The target is the ribonuclease VapC from Actinomycetes, with the sequence: MALRIVVDPNVWIAALITDKDDAATVLVARAVLAGDVTAVVSPHLLAELASVLARPKLRRWITPEDAAALVSDLTAIGEPHADPADPPARCRDPKDDYLVALAEAAGALLVTGDGDLLEMEGPKPPTVTPRGLLELLRP

The starting design is a 72-residue minibinder with the sequence: HPIMNRKEALKALKEIKAFVEEAEKGKATKKQRKKLIKIFKLLISLLEQHKNDPEVNDIGWELLYRVTKLFR

The site consists mainly of target residues between Gly107 and the C-terminus, joined by the N-terminal residues around Leu3. The binder's second helix lies against target Leu3, Leu109, Glu135 and Leu136, while its third helix follows the target loop from Glu121 to Thr127. All structures here are computed rather than measured, as is every judgment of whether a substitution strengthens, weakens or preserves binding. Each mutant is made from, and compared with, the best design so far, called the template.

For the F71T mutant, we would expect binding to be far weaker than the template's. Phe71, at the end of the binder's third helix, rests on target Glu135 and Leu136; with threonine there, no reliable complex is obtained. The small, polar side chain probably cannot cover the surface that the ring buries.

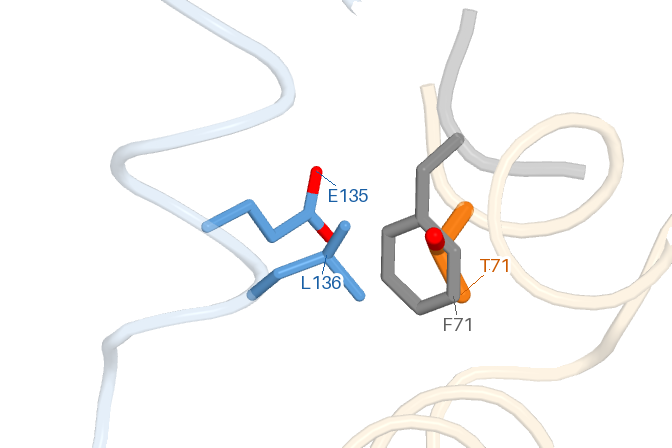
F71T beside target Glu135 and Leu136, with the old side chain in gray, the new in orange and target residues in blue. In every panel, a dashed line is a polar contact in that particular model; the text follows the consensus of the predictions, so the two can differ.

Y65W raises predicted binding and becomes the template. In the third helix, Tyr65 lies along target Glu121, Gly122 and Pro123 and hydrogen-bonds to the Gly122 backbone. Tryptophan keeps the packing but gives up the hydrogen bond, which suggests that a broad ring against this loop is worth more than the hydroxyl.

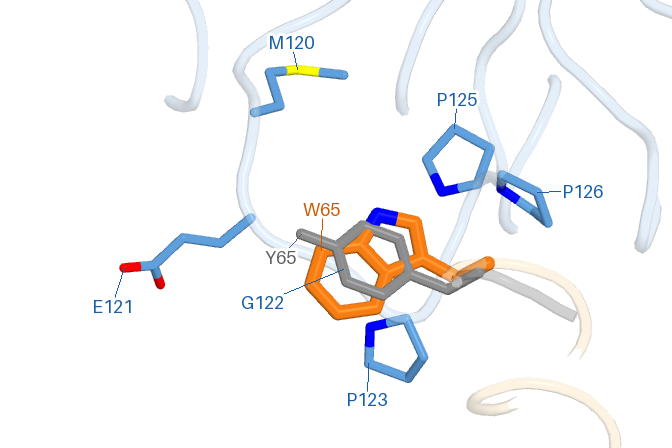
Y65W with target Met120, Glu121, Gly122, Pro123, Pro125 and Pro126.

With W61H/W65Y, the binder's modelled hold on the target is looser. Trp61, a helical turn from position 65, touches target Gly107, Lys124 and Pro126, whereas histidine reaches only Lys124. The restored Tyr65 meets target Gly122 and Pro123 but not Glu121. Since tyrosine is already the less favored residue at 65, the histidine's share of the loss is uncertain.

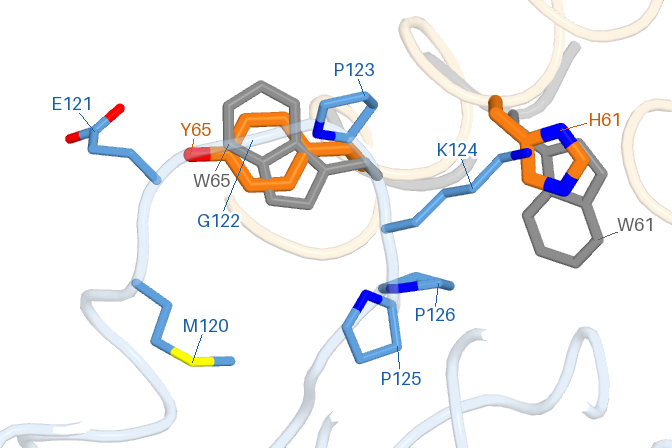
W61H/W65Y with the target segment from Met120 to Pro126.

Under W61D/L64V, the interface is predicted to become much weaker. Binder Trp61 and Leu64 both sit against target Pro126, and the mutant cannot be placed with confidence. Aspartate puts a charge where a large ring lay, and valine shortens the neighboring nonpolar side chain; either could undo the packing around the proline.

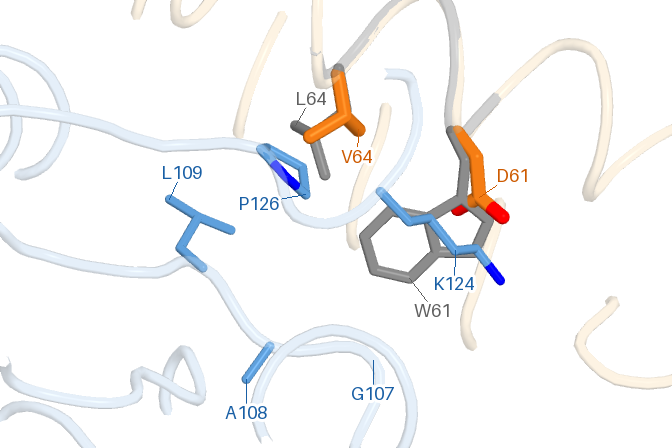
W61D/L64V with target Gly107, Ala108, Leu109, Lys124 and Pro126.

We would expect F71W/R72A to bind far more weakly than the template. Binder Phe71 covers target Glu135 and Leu136, while the terminal Arg72 leans on target Leu118 and hydrogen-bonds to the backbones of Leu118 and Thr127. The mutant has no well-defined binding mode. Tryptophan may be too bulky, and an alanine side chain offers no hydrogen bonds, but these effects are not separated.

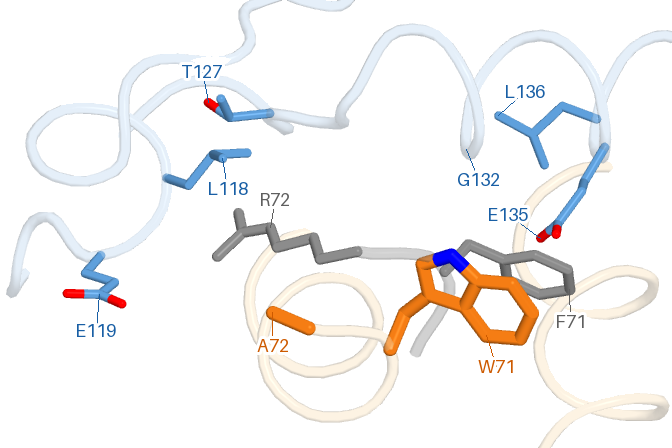
F71W/R72A with target Leu118, Glu119, Thr127, Gly132, Glu135 and Leu136.

V20L/K38E keeps computed binding about steady, and the template is unchanged. Neither position 20, in the binder's first helix, nor position 38, in its second, makes a lasting contact with the target before or after. That may be why a larger side chain and a charge reversal are tolerated together.

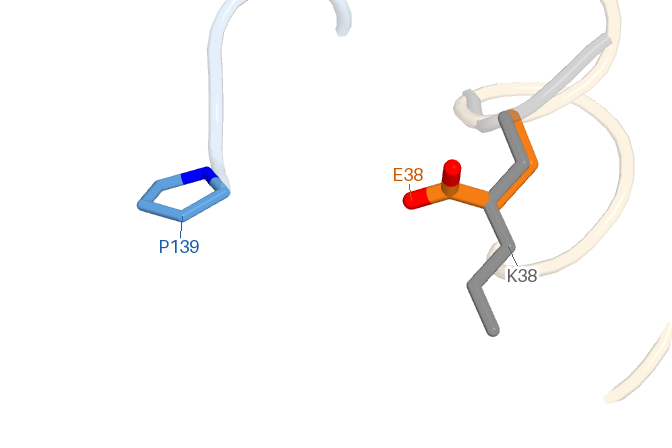
K38E with target Pro139.

The predicted effect of T68V is a looser hold on the target. Thr68, in the third helix, contacts target Pro126. Valine retains this contact and adds target Val128, but binder Trp65 loses touch with target Glu121. Exchanging a hydroxyl for a methyl group may shift the helix against the loop, so that a local gain in nonpolar contact comes at a cost elsewhere.

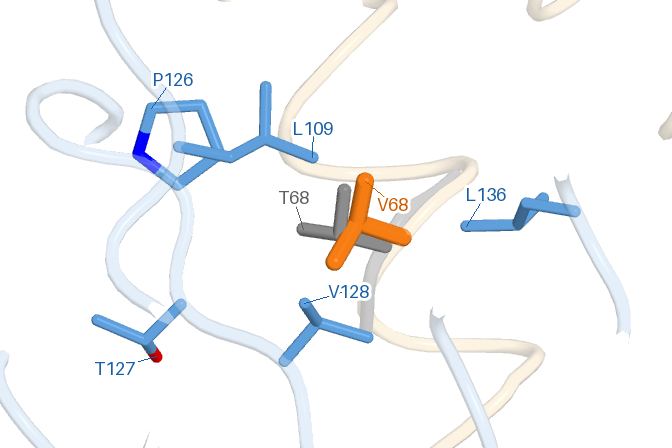
T68V with target Leu109, Pro126, Thr127, Val128 and Leu136.

Under K41F, the modelled interface becomes far weaker. Lys41, in the second helix, hydrogen-bonds to the backbone of target Arg138, and the mutant finds no convincing position on the target. A phenyl ring cannot donate such a bond and may also be too rigid for this edge of the site.

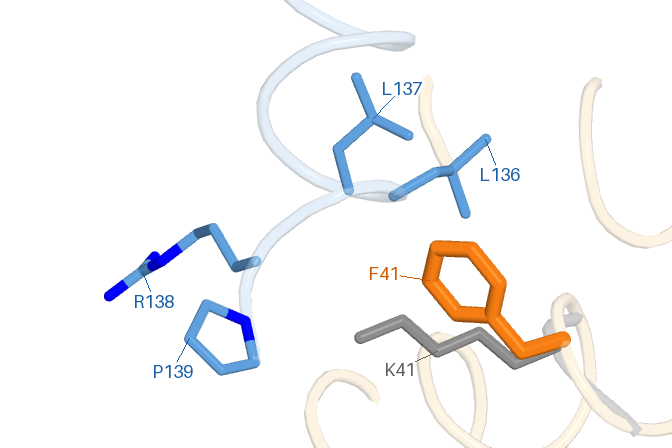
K41F with target Leu136, Leu137, Arg138 and Pro139.

For F40E/L64W, expected binding falls far below the template's. Phe40, in the second helix, sits among target Leu3, Leu109 and Leu136, and binder Leu64 meets target Pro126. No dependable complex emerges for the mutant. Burying a carboxylate among leucines is generally costly, and tryptophan may crowd the proline, so both substitutions could contribute.

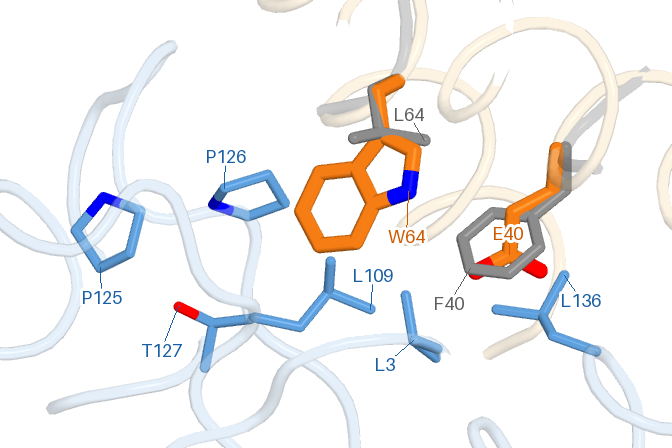
F40E/L64W with target Leu3, Leu109, Pro125, Pro126, Thr127 and Leu136.

F19V/I39A raises computed binding, and both substitutions pass into the template. Positions 19 and 39, in the binder's first and second helices, have no persistent contact with the target in either form, so the contacts do not explain the gain. The smaller side chains might alter how the binder's helices settle together.

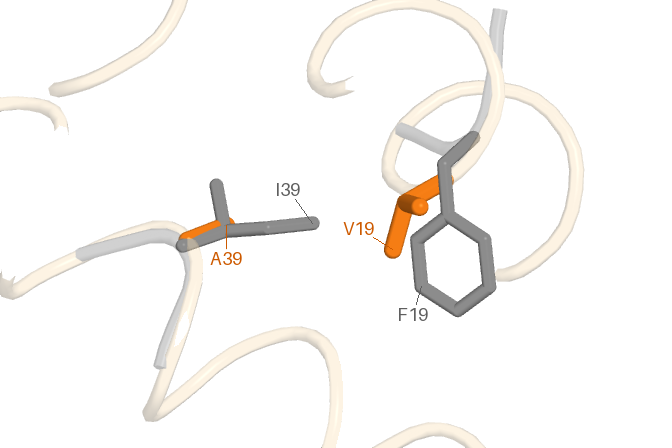
F19V/I39A, with no target residue near enough to be drawn.

With W61E, the binder's predicted grip is much looser. Trp61 spans target Gly107, Lys124 and Pro126, and its replacement leaves the binder's placement unresolved. Although glutamate might in principle pair with that lysine, this surface appears to call for a broad ring more than for a complementary charge.

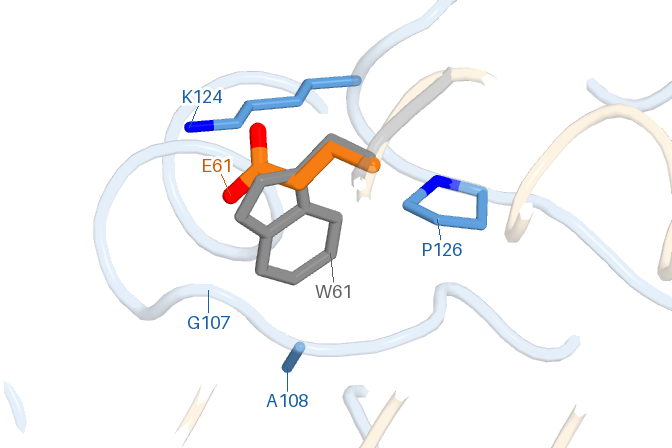
W61E with target Gly107, Ala108, Lys124 and Pro126.

Under L64F, the interface is expected to weaken greatly. Binder Leu64 fits against target Pro126, whereas the phenylalanine mutant yields no trustworthy arrangement of the two chains. Both side chains are hydrophobic, so the likely difficulty is the size and shape of the ring in a confined space.

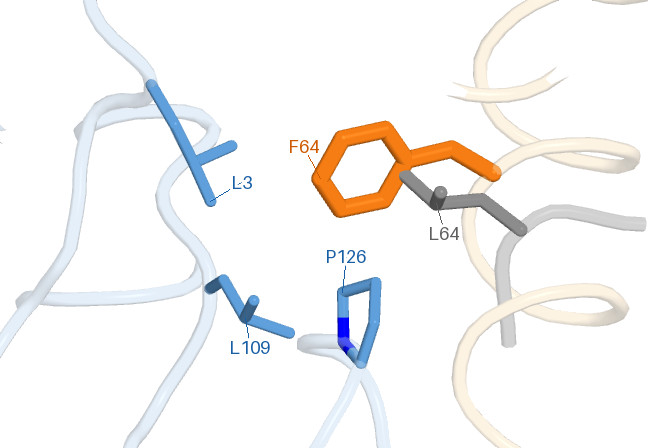
L64F with target Leu3, Leu109 and Pro126.

For the L64K/R72G mutant, we would expect much weaker binding. In the current template, Leu64 touches target Pro126 and Arg72 rests on target Leu118; the mutant's contacts cannot be assigned reliably. Lysine brings a charge to a nonpolar contact and glycine removes the terminal side chain altogether, and either could account for the loss.

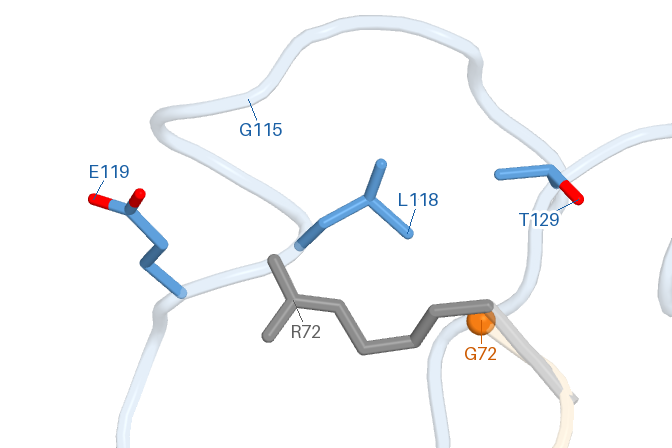
R72G with target Gly115, Leu118, Glu119 and Thr129.

F40H sharply lowers predicted binding. The template sets Phe40 against target Leu3, Leu109 and Leu136, but with histidine no clear bound position is found. Histidine is aromatic yet smaller and more polar, so this leucine patch seems to need hydrophobic bulk, a reading consistent with the earlier mutant containing F40E.

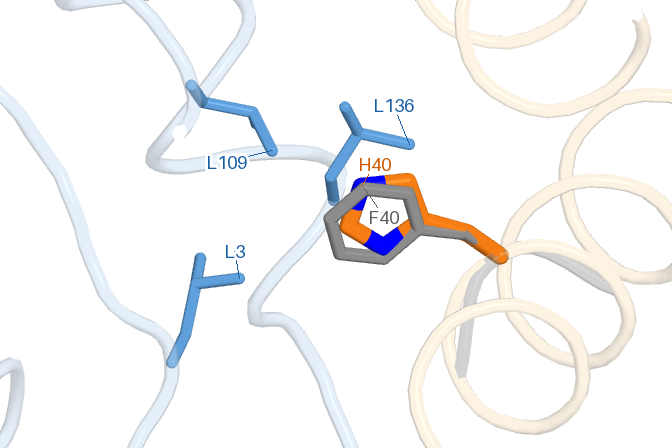
F40H with target Leu3, Leu109 and Leu136.

The computed effect of W61Q/W65Q is a far looser hold. Between them, the binder's tryptophans cover target Gly107 and much of the loop from Glu121 to Pro126. Gln61 only grazes target Pro126, and Gln65 merely brushes target Gly122, Lys124 and Pro126. A new contact between binder Thr68 and target Leu109 does not compensate, presumably because flexible amides replace so little of the rings' flat surface.

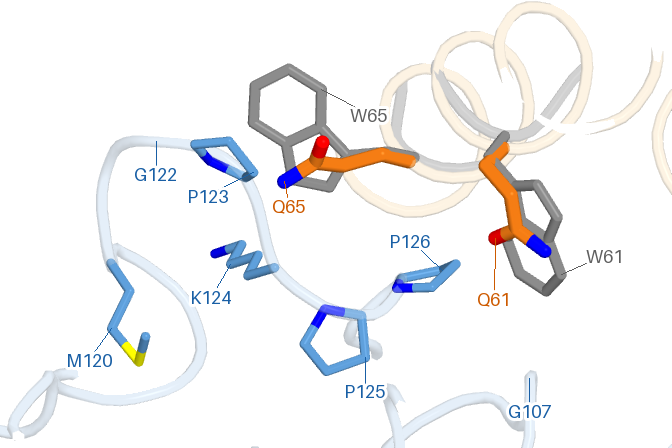
W61Q/W65Q with target Gly107, Met120 and Gly122 through Pro126.

Under W61I, the predicted interface becomes much weaker. In place of the packing of Trp61 on target Gly107, Lys124 and Pro126, there is no credible bound structure. Hydrophobicity alone therefore seems insufficient at this position, since isoleucine is nonpolar but lacks the reach and flat face of the indole.

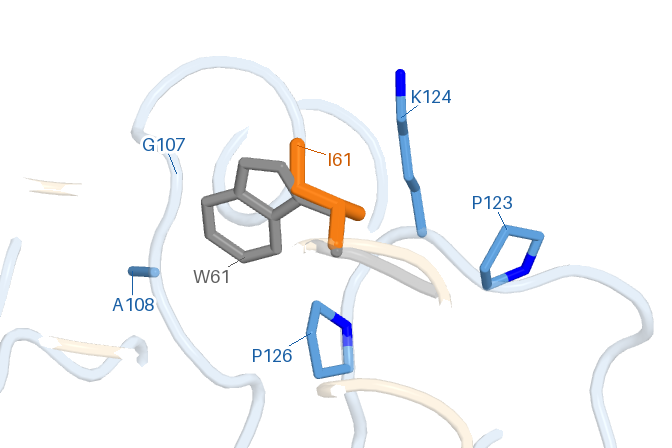
W61I with target Gly107, Ala108, Pro123, Lys124 and Pro126.

We would expect L64Y/W65L to bind far less well than the template. Binder Leu64 contacts target Pro126, and Trp65 lies along target Glu121 to Pro123; how the mutant would sit is uncertain. Tyrosine may crowd position 64 as phenylalanine seems to, while leucine offers less surface at 65, although neither effect is isolated here.

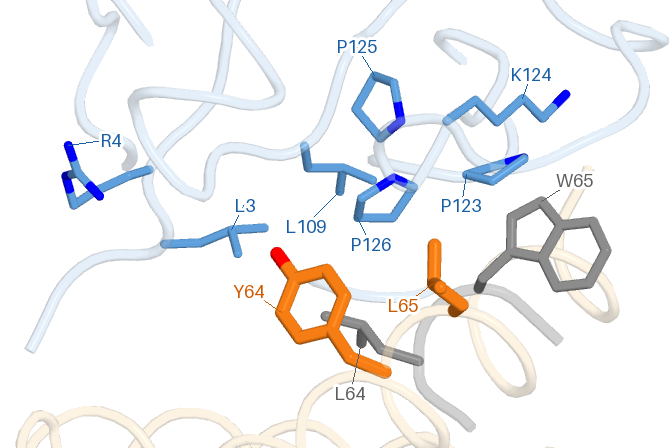
L64Y/W65L with target Leu3, Arg4, Leu109 and Pro123 through Pro126.

I37R/L70K raises predicted binding and is carried forward. In the second helix, Arg37 lies against target Glu135 and Leu136 as isoleucine did, despite approaching the like charge of target Arg138. Position 70, in the third helix, has no stable target contact as either leucine or lysine. Elsewhere, binder Glu48 gains contact with target Ala2, and binder Phe71 with target Gly132. Arginine may suit the acidic Glu135, and lysine may suit a position away from the interface, but the gain cannot be assigned to either alone.

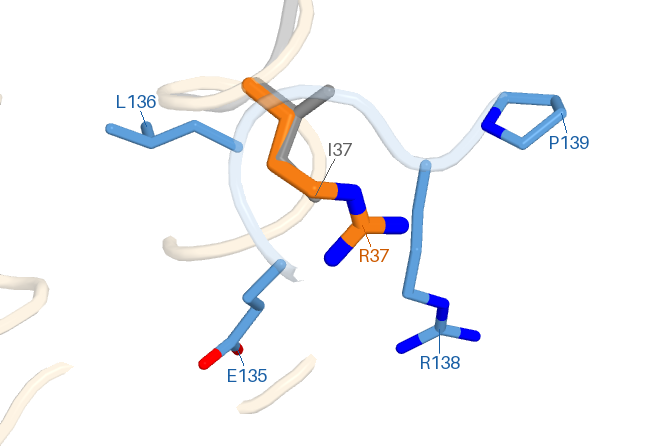
I37R with target Glu135, Leu136, Arg138 and Pro139.

The best design overall carries F19V/I37R/I39A/Y65W/L70K. Its interface is modelled with confidence, and it is predicted to bind far better than the starting design. Its sequence is: HPIMNRKEALKALKEIKAVVEEAEKGKATKKQRKKLRKAFKLLISLLEQHKNDPEVNDIGWELLWRVTKKFR

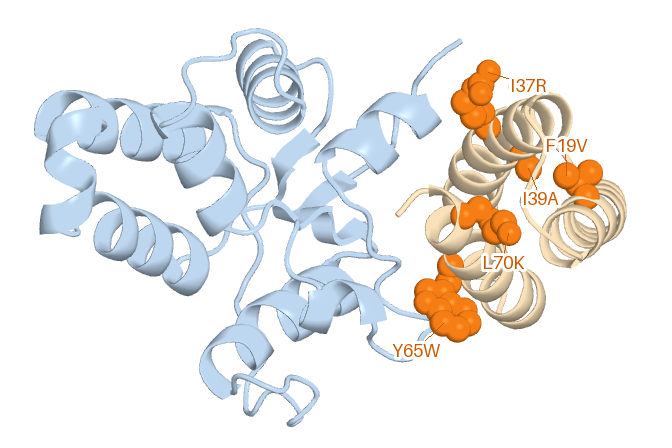
The whole final complex, with the target in pale blue, the binder in pale orange and the side chains that differ from the start as orange spheres.

Against this target, the predictions favor a binder with closely fitted nonpolar side chains at the center of the interface. These are Phe40 on the patch formed by target Leu3, Leu109 and Leu136, Phe71 over target Gly132, Glu135 and Leu136, and the broad rings of Trp61 and Trp65 along the target loop from Glu121 to Pro126. Beside target Pro126, they prefer leucine to phenylalanine at binder position 64, and threonine to valine at 68.

At the rim, the favored design uses long, basic side chains. Binder Lys41 hydrogen-bonds to the backbone of target Arg138, Arg72 to the backbones of target Leu118 and Thr127, and Arg33 forms a salt bridge with target Glu135, with Arg37 packed alongside. Of these, only Lys41 is tested on its own. Positions away from the target also merit attention, since the smaller pair Val19 and Ala39 improves predicted binding without steady contact. The predictions argue against charged, polar or aliphatic replacements for Trp61, smaller polar residues at 40 and 71, aromatic bulk at 64, and exchanging the hydrogen-bond donor at 41 for a phenyl ring.